A surface that mixes positive charge, hydrocarbon and exposed backbone sets a binder several chemical problems at once. Charges need partners, nonpolar side chains need cover, and peptide groups that lose their water need new hydrogen bonds. The site considered here, on 5-formyltetrahydrofolate cyclo-ligase from Staphylococcaceae, combines all three on a lysine-rich helix and the loops nearby.

Target sequence: MSKKELRQNMISILKNMDTDDKNAAADNITVHAKEYIASRGFKSVGIVLPMKIEYDTWKLIDELLAMDVEVYSPQCHYDDKSMTFHRLTSRDEVTTDEKNIPIPDTAAPVNNDVDLLIVPGLIFSPDGYRIGYGGGFYDRFLTNFGGSTASLIFSEQIGETIVMEHDLPVDALITDKEIFNVKEVRENEK

Starting minibinder, 66 residues: PDIFDLFLEEYDRLVDKGLSDFNPDDIRDAFQSSLEKNGLDFSDDDDDDDEDFDDFVDILVKAIIF

Predicted complex (target, then binder):
Amino acid sequence: MSKKELRQNMISILKNMDTDDKNAAADNITVHAKEYIASRGFKSVGIVLPMKIEYDTWKLIDELLAMDVEVYSPQCHYDDKSMTFHRLTSRDEVTTDEKNIPIPDTAAPVNNDVDLLIVPGLIFSPDGYRIGYGGGFYDRFLTNFGGSTASLIFSEQIGETIVMEHDLPVDALITDKEIFNVKEVRENEK
Amino acid sequence: PDIFDLFLEEYDRLVDKGLSDFNPDDIRDAFQSSLEKNGLDFSDDDDDDDEDFDDFVDILVKAIIF
Repeated sequence: MSKKELRQNMISILKNMDTDDKNAAADNITVHAKEYIASRGFKSVGIVLPMKIEYDTWKLIDELLAMDVEVYSPQCHYDDKSMTFHRLTSRDEVTTDEKNIPIPDTAAPVNNDVDLLIVPGLIFSPDGYRIGYGGGFYDRFLTNFGGSTASLIFSEQIGETIVMEHDLPVDALITDKEIFNVKEVRENEK
Repeated sequence: PDIFDLFLEEYDRLVDKGLSDFNPDDIRDAFQSSLEKNGLDFSDDDDDDDEDFDDFVDILVKAIIF
């Protein structure tokens, strides 16, 4: 299937998930994400503000703000498709950018070199490659990012992907069922 | 076509255009126009369709960015 067909199919699956099942799965994702972050000692996390059909990242953001973990969320720069991650200390510190997209306060401290970056996406291969929504901002950002990466996904989002030459995978898939440390899997298969 | 079918058509159009230059209001207006052309009128009397409309607009906007 093409990337277009794969995206359409996954959007349909996620939109049609039973609400109670989706909420229970999201709670499990939150538990697994907290365990992953705590066990690795990450002190700074970059994380997107929520998307409608994916895991609701506010669930984890609220937990991290209650912990001794710094949270950073992205401002997009549309002319060059770059991102700047600004400190977020509460839900009330969200504003909007010039395209009316929710962002953190742009006067807040910046950290593009967070310990852990939570990477959004629509479909993930079992070895950590992803198909995003099509905009490409994270593909560009990851080229110079040196920290750890993970994605917070429903297990339904694991599937076939189309890997291009310069695509960059994530290090871990944190799902409602378990945590997959997929960077180690890829490195062992050489 | 139902609202999901029209959403998929609009999603494909935006992805094919590569639209970092669009703003959310333009995306919302284009999707709303598509629904109206196909007889899917979002009046105040139909709150369930309004929630789906807003959900789909959010996905369309995020497709440009992410």

Every structure here is computed, and every verdict on binding comes from a prediction about the interface, with nothing measured.

The binder has three helices. The first lies against the target's helix from Lys4 to Ser12, the second begins beside the target's Lys99, and the third runs past the target's Lys15 and Lys52 toward Tyr133. Each step makes one or more substitutions in the working design, the best so far, and is judged against it.

The first step makes P24R and D25N at the start of helix 2, and predicted affinity rises. Pro24 rested against the target's Lys99, whereas Arg24 forms a backbone-to-backbone hydrogen bond with it and touches the target's Asn100. Proline has no amide hydrogen to donate, which may explain the difference. Asn25 grazes that same asparagine, where Asp25 had no steady contact. The two effects cannot be separated, and both substitutions enter the working design.

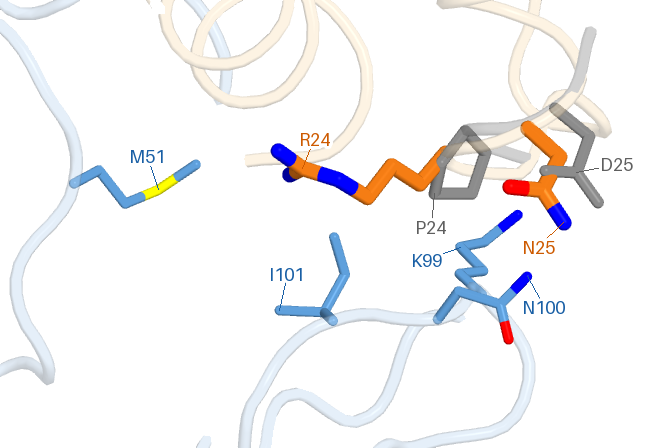
P24R and D25N, with old side chains in gray, new ones in orange, and the target's Met51, Lys99, Asn100 and Ile101 in blue. These views use one predicted model apiece and draw its polar contacts as dashes; a bond that most other predictions lack is treated as absent in the text.

D58S, in helix 3, is predicted to be damaging. Asp58 lies against the target's Met51 and Lys52 and hydrogen-bonds to the backbone of the latter. Serine is shorter and uncharged, so it may hold this loop less well, but the variant cannot be placed reliably enough to tell. Asp58 stays.

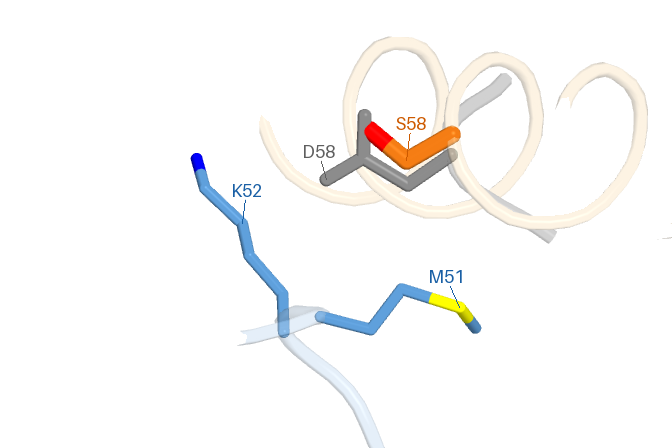
D58S beside the target's Met51 and Lys52.

With F7S in helix 1 and D55L in helix 3, predicted affinity falls. Phe7 covered the target's Ile11, and Asp55 formed a salt bridge with the target's Lys15. Serine offers little nonpolar surface and leucine no charge, but the model yields no trustworthy arrangement in which to examine either loss. Neither is kept.

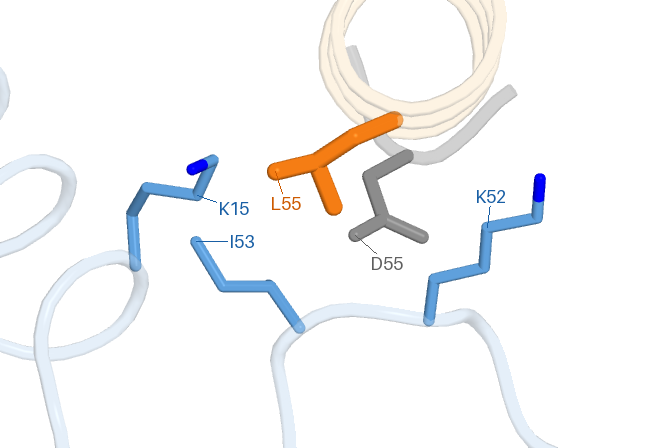
D55L with the target's Lys15, Lys52 and Ile53.

The next step combines D52E, F56Y and D58S, all in helix 3, and is predicted to be tolerated, with no clear gain. Glu52 only brushes the target's Lys15, with which Asp52 formed a salt bridge, while Tyr56 leans on that lysine as Phe56 did. Ser58 still touches the target's Lys52, whose backbone now takes a hydrogen bond from the binder's Lys62 instead. This may compensate for the missing aspartate, so the cost of D58S seems to depend on its surroundings. The working design is unchanged.

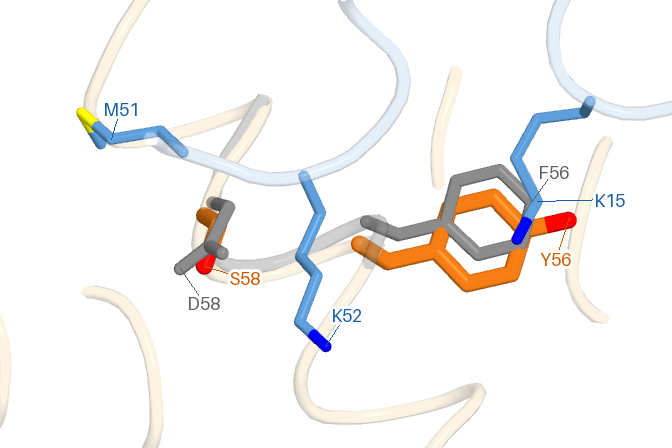
D58S and F56Y near the target's Lys15, Met51 and Lys52.

D58N and I59H, neighbours in helix 3, are predicted to destabilize the complex severely. Asparagine keeps the shape of Asp58 but drops its charge. Histidine brings a polar ring to where Ile59 nestled among the target's Ile11, Ile53 and Tyr133, plausibly a poor match for such nonpolar company. No dependable geometry emerges to show which matters more, and the pair is discarded.

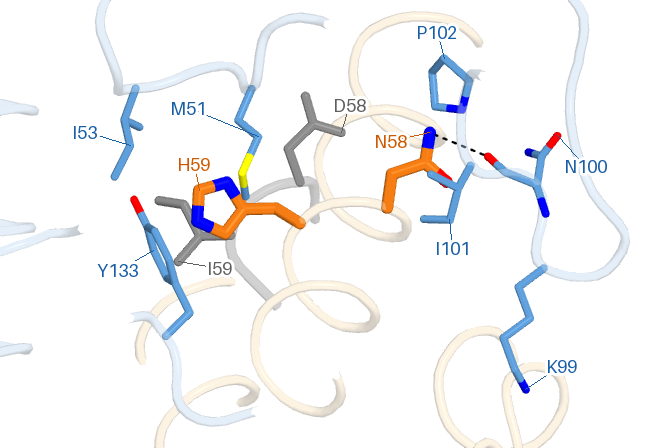
I59H and D58N, with target residues including Met51, Ile53 and Tyr133.

When N23D and N25Q are made where a loop enters helix 2, predicted affinity decreases. Asp23 touches the target's Lys99 as Asn23 did, but gains no salt bridge from its charge. Gln25 loses the light contact with the target's Asn100, and farther off the binder's Phe66 leaves the target's Cys76 and Ile101. These shifts give no clear cause, and both asparagines remain.

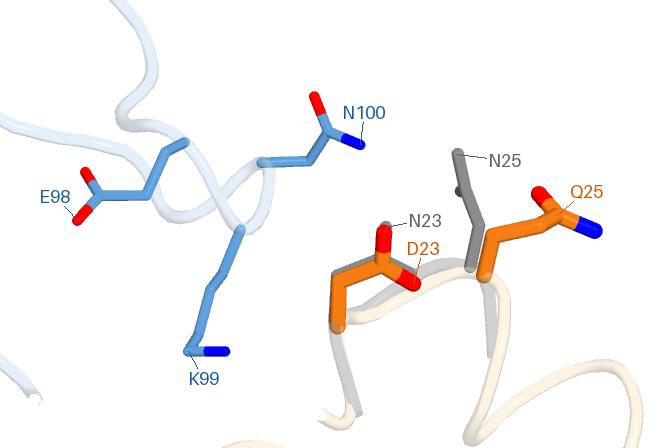
N23D and N25Q beside the target's Glu98, Lys99 and Asn100.

D12R in helix 1, together with N23H in the following loop, is predicted to be highly damaging. Asp12 formed a salt bridge with the target's Lys4 and a hydrogen bond with its Gln8. Arginine would set one positive charge against another, a likely source of trouble, while histidine adds bulk beside the target's Lys99. The variant's placement is too uncertain to check either idea, and it is dropped.

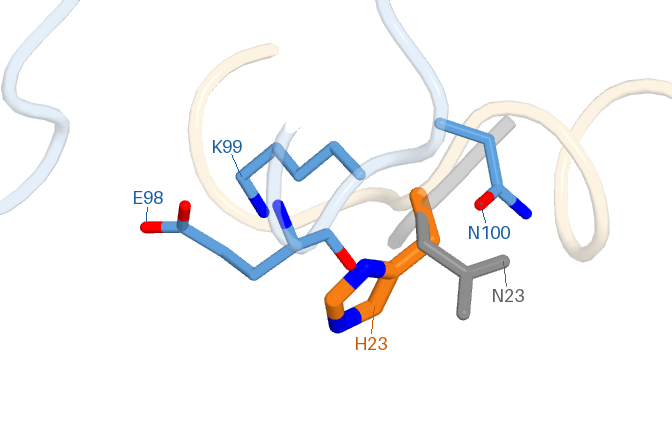
N23H next to the target's Glu98, Lys99 and Asn100.

D55W and I65L, both in helix 3, are predicted to stabilize the complex. Trp55 gives up the aspartate's salt bridge to the target's Lys15 but spreads over the target's Ile11, Leu14, Lys15 and Ile53. A lysine is mostly hydrocarbon below its charged tip, so a broad indole can cover it along with its aliphatic neighbours. Leu65 keeps the isoleucine's contacts with the target's Tyr78 and Ile101, loses the one with Lys99, and adds a backbone hydrogen bond to the target's Phe137. Either substitution may contribute, and both are carried forward.

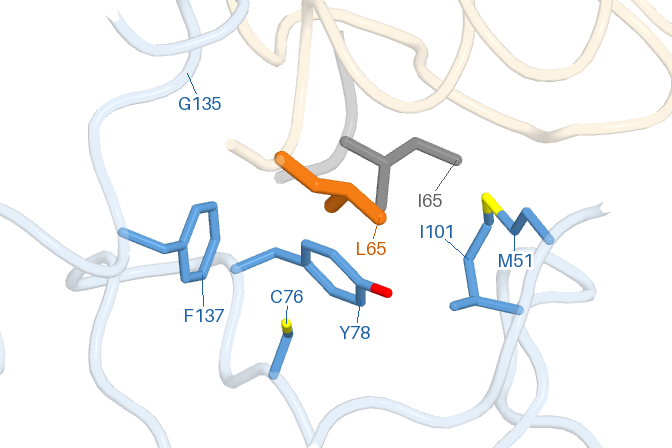
I65L, with the old binder laid onto the new pose, among target residues including Tyr78, Ile101 and Phe137.

With D16E in helix 1, F22L in the adjoining loop and A30N in helix 2, predicted affinity increases. Glu16 just reaches the target's Lys4, which the shorter Asp16 did not steadily meet. Leu22 retains a backbone hydrogen bond to the target's Lys99 but loses the ring's packing against that lysine and the target's Tyr78. Position 30 makes no lasting contact in either form. The contacts do little to explain the gain, but all three substitutions join the working design.

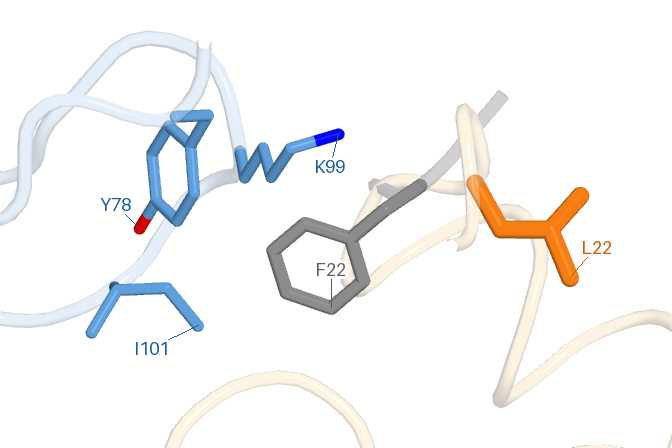
F22L near the target's Tyr78, Lys99 and Ile101.

R24I in helix 2 and L65I in helix 3 leave predicted affinity about the same. Ile24 preserves the backbone hydrogen bond to the target's Lys99, which evidently does not require arginine, and adds contact with the target's Asn100 and Ile101. Ile65 still meets Ile101 but loses the target's Tyr78 and the bond to its Phe137. A gain and a loss may be cancelling, and neither is adopted.

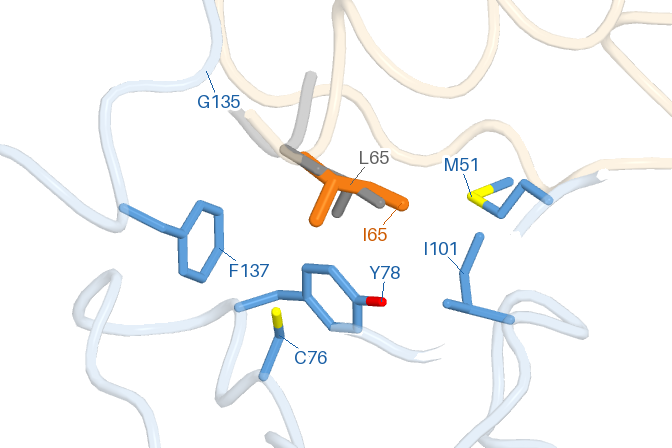
L65I with target residues including Tyr78, Ile101 and Phe137.

L8Q in helix 1, with V61I and L65I in helix 3, is predicted to destabilize the complex. Positions 8 and 61 keep their partners, the target's Gln8 and Met51 respectively. Ile65 again lacks the bond to the target's Phe137, and the binder's terminal Phe66 leaves the target's Pro120 and trades its backbone bond with Tyr133 for bonds with Gly135 and Gly136. The rearranged end may fit less well, though no single substitution can be blamed. All are set aside.

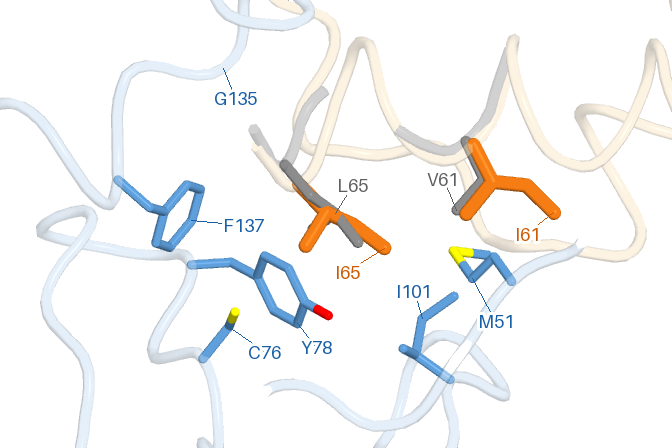
L65I and V61I near target residues including Met51, Tyr78, Ile101 and Phe137.

Predicted affinity falls with D12Y in helix 1 and F56W in helix 3. Tyr12 still hydrogen-bonds to the target's Gln8 and reaches the backbone of its Lys4, but cannot form the salt bridge. Trp56 finds only the target's Lys15, as the smaller ring did, and the binder's Phe4 slips off the target's Ile11. The added bulk apparently fails to repay these losses, and the working design stands.

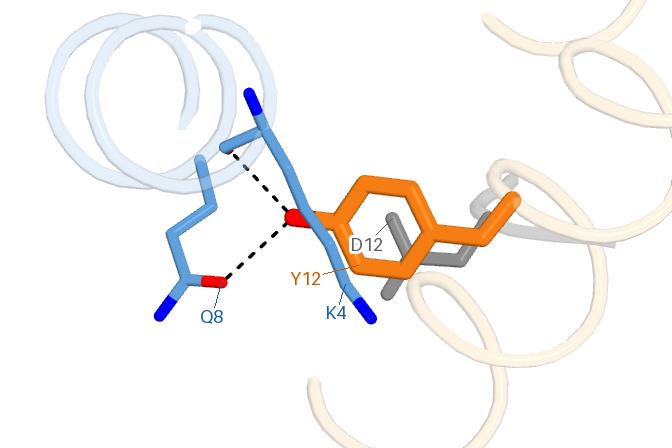
D12Y beside the target's Lys4 and Gln8.

F4I in helix 1 and A63Y in helix 3 bring a large decrease in predicted affinity. Phe4 covered the target's Ile11 and Ser12, whereas Ile4 has no steady partner. Tyr63 presses on the target's Gly134 and loses the backbone hydrogen bond that Ala63 made to the target's Gly135, while the bond from the binder's Phe66 to Tyr133 also disappears. A large ring may prevent the close approach that backbone pairing needs. Neither substitution is retained.

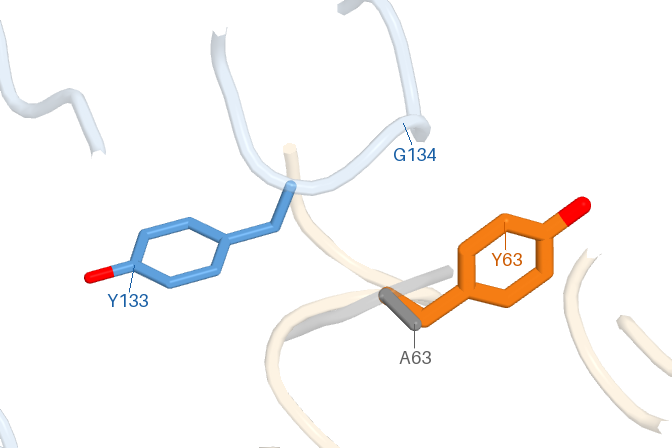
A63Y against the target's Tyr133 and Gly134.

The combination of D12S in helix 1, S20A in the next loop and D54N in helix 3 is predicted to be strongly damaging. Ser12 of the binder keeps the hydrogen bond to the target's Gln8 but loses the salt bridge to its Lys4. Asn54 loses a faint contact with the target's Lys52, while Ala20 gains a backbone bond to its Lys99. Removing two carboxylates near lysines is a plausible cause, although the binder's Phe66 also loses its bond to the target's Tyr133. The set is rejected.

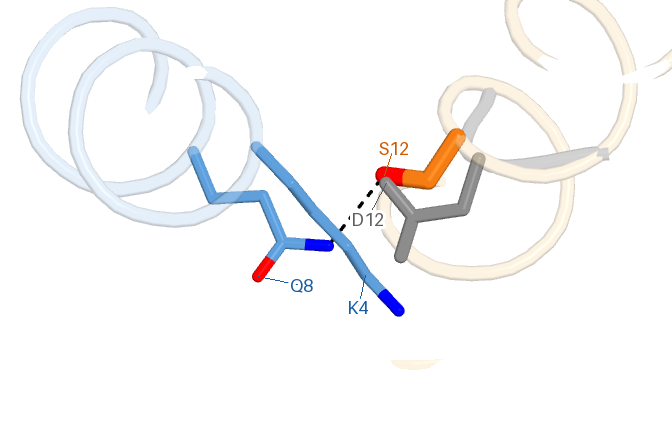
D12S with the target's Lys4 and Gln8.

D58V, alone in helix 3, lowers predicted affinity. In the working design Asp58 now lists against only the target's Met51, and valine keeps that contact while adding the target's Glu54. The contacts therefore do not account for the decline. Valine's modest helix propensity or the loss of charge near the target's Lys52 might, and aspartate is retained.

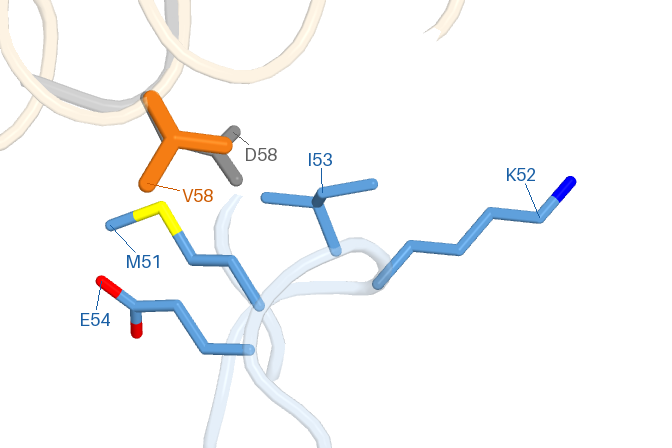
D58V near the target's Met51, Lys52, Ile53 and Glu54.

F7M in helix 1 and G18Q in the following loop are predicted to destabilize the complex. The flexible Met7 only skims the target's Ile11, which the phenyl ring covered, and position 18 remains marginal to the target's Lys81. The binder's Phe66 also loses the target's Val48, Pro120 and Tyr133. As with F7S, loss of the ring is a reasonable suspect but is not isolated. The pair is not kept.

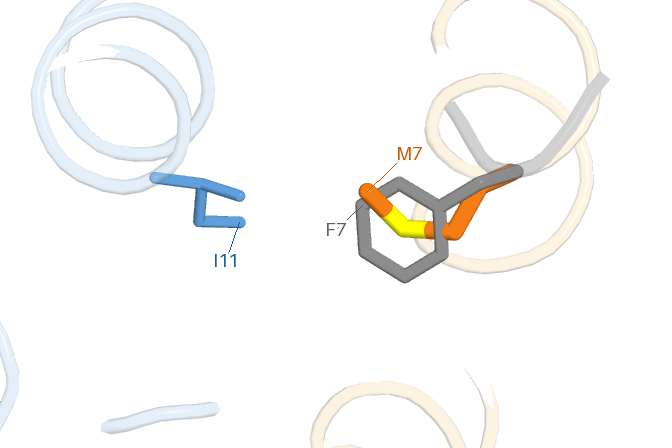
F7M beside the target's Ile11.

With F4N alone, near the start of helix 1, predicted affinity decreases. Asn4, like Ile4 before it, makes no steady contact with the target's Ile11 or Ser12, and the binder's Asp12 again loses its hydrogen bond to the target's Gln8. Since both a polar and an aliphatic replacement lose touch, the reach and flat face of the ring probably matter. Phe4 stays.

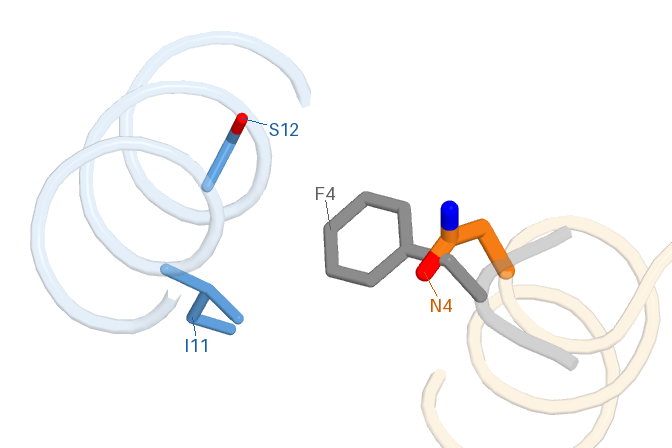
F4N with the target's Ile11 and Ser12.

N23S, in the loop before helix 2, is predicted to be advantageous. Serine touches the target's Lys99 just as asparagine did, so the visible changes lie elsewhere. The binder's Asn25 now hydrogen-bonds to the target's Asn100 and Glu16 forms a salt bridge with the target's Lys4, though Leu22 loses its backbone bond to Lys99. The smaller side chain may let the loop settle more favorably, which would fit the results for variants carrying the larger aspartate and histidine. The substitution is adopted.

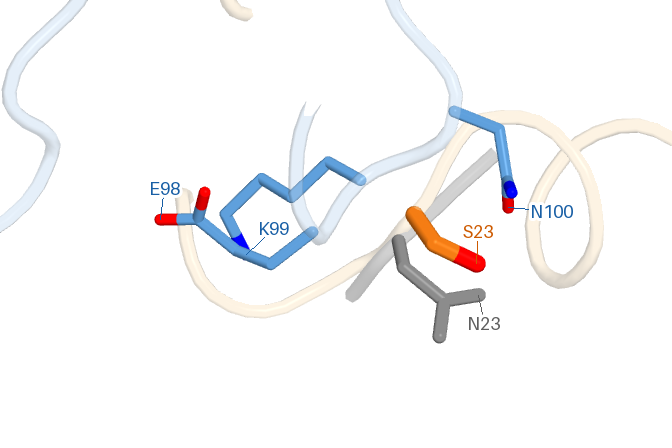
N23S beside the target's Glu98, Lys99 and Asn100.

The resulting design is the best of the series. It carries D16E, F22L, N23S, P24R, D25N, A30N, D55W and I65L, its interface is modelled with confidence, and its predicted affinity is far above that of the start.

Final sequence: PDIFDLFLEEYDRLVEKGLSDLSRNDIRDNFQSSLEKNGLDFSDDDDDDDEDFDWFVDILVKAILF

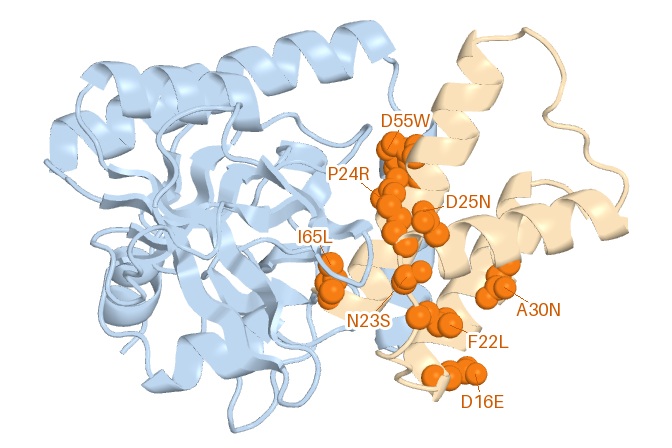
The whole final complex, with the target in pale blue, the binder in pale orange, and side chains that differ from the start as orange spheres.

The predictions favor a binder that covers the nonpolar patch around the target's Ile11, with aromatic rings at binder positions 4, 7, 11 and 55 and an aliphatic side chain at 59. Around this patch they favor carboxylates: Asp12 and Glu16 for the target's Lys4, Asp52 for its Lys15, and Asp54 and Asp58 along its Lys52 loop. Several of these preferences rest on combined substitutions, while those for Phe4, Ser23 and Asp58 have been examined singly.

Elsewhere the modelled interface relies on backbone pairing. Beside the target's Lys99 and Asn100, it favors a small serine at binder position 23, a residue with a free amide hydrogen at 24 and asparagine at 25. At the binder's C-terminus, Ala63, Leu65 and Phe66 bond to the backbone of the target's Gly135, Phe137 and Tyr133 respectively, with the terminal ring lodged among the target's Val48, Pro120 and Tyr138. The changes to avoid, on these predictions, are removing the rings at 4 and 7, neutralizing or reversing the charge at 12, replacing Asp58 without compensation, putting a polar ring at 59, and adding bulk at 63.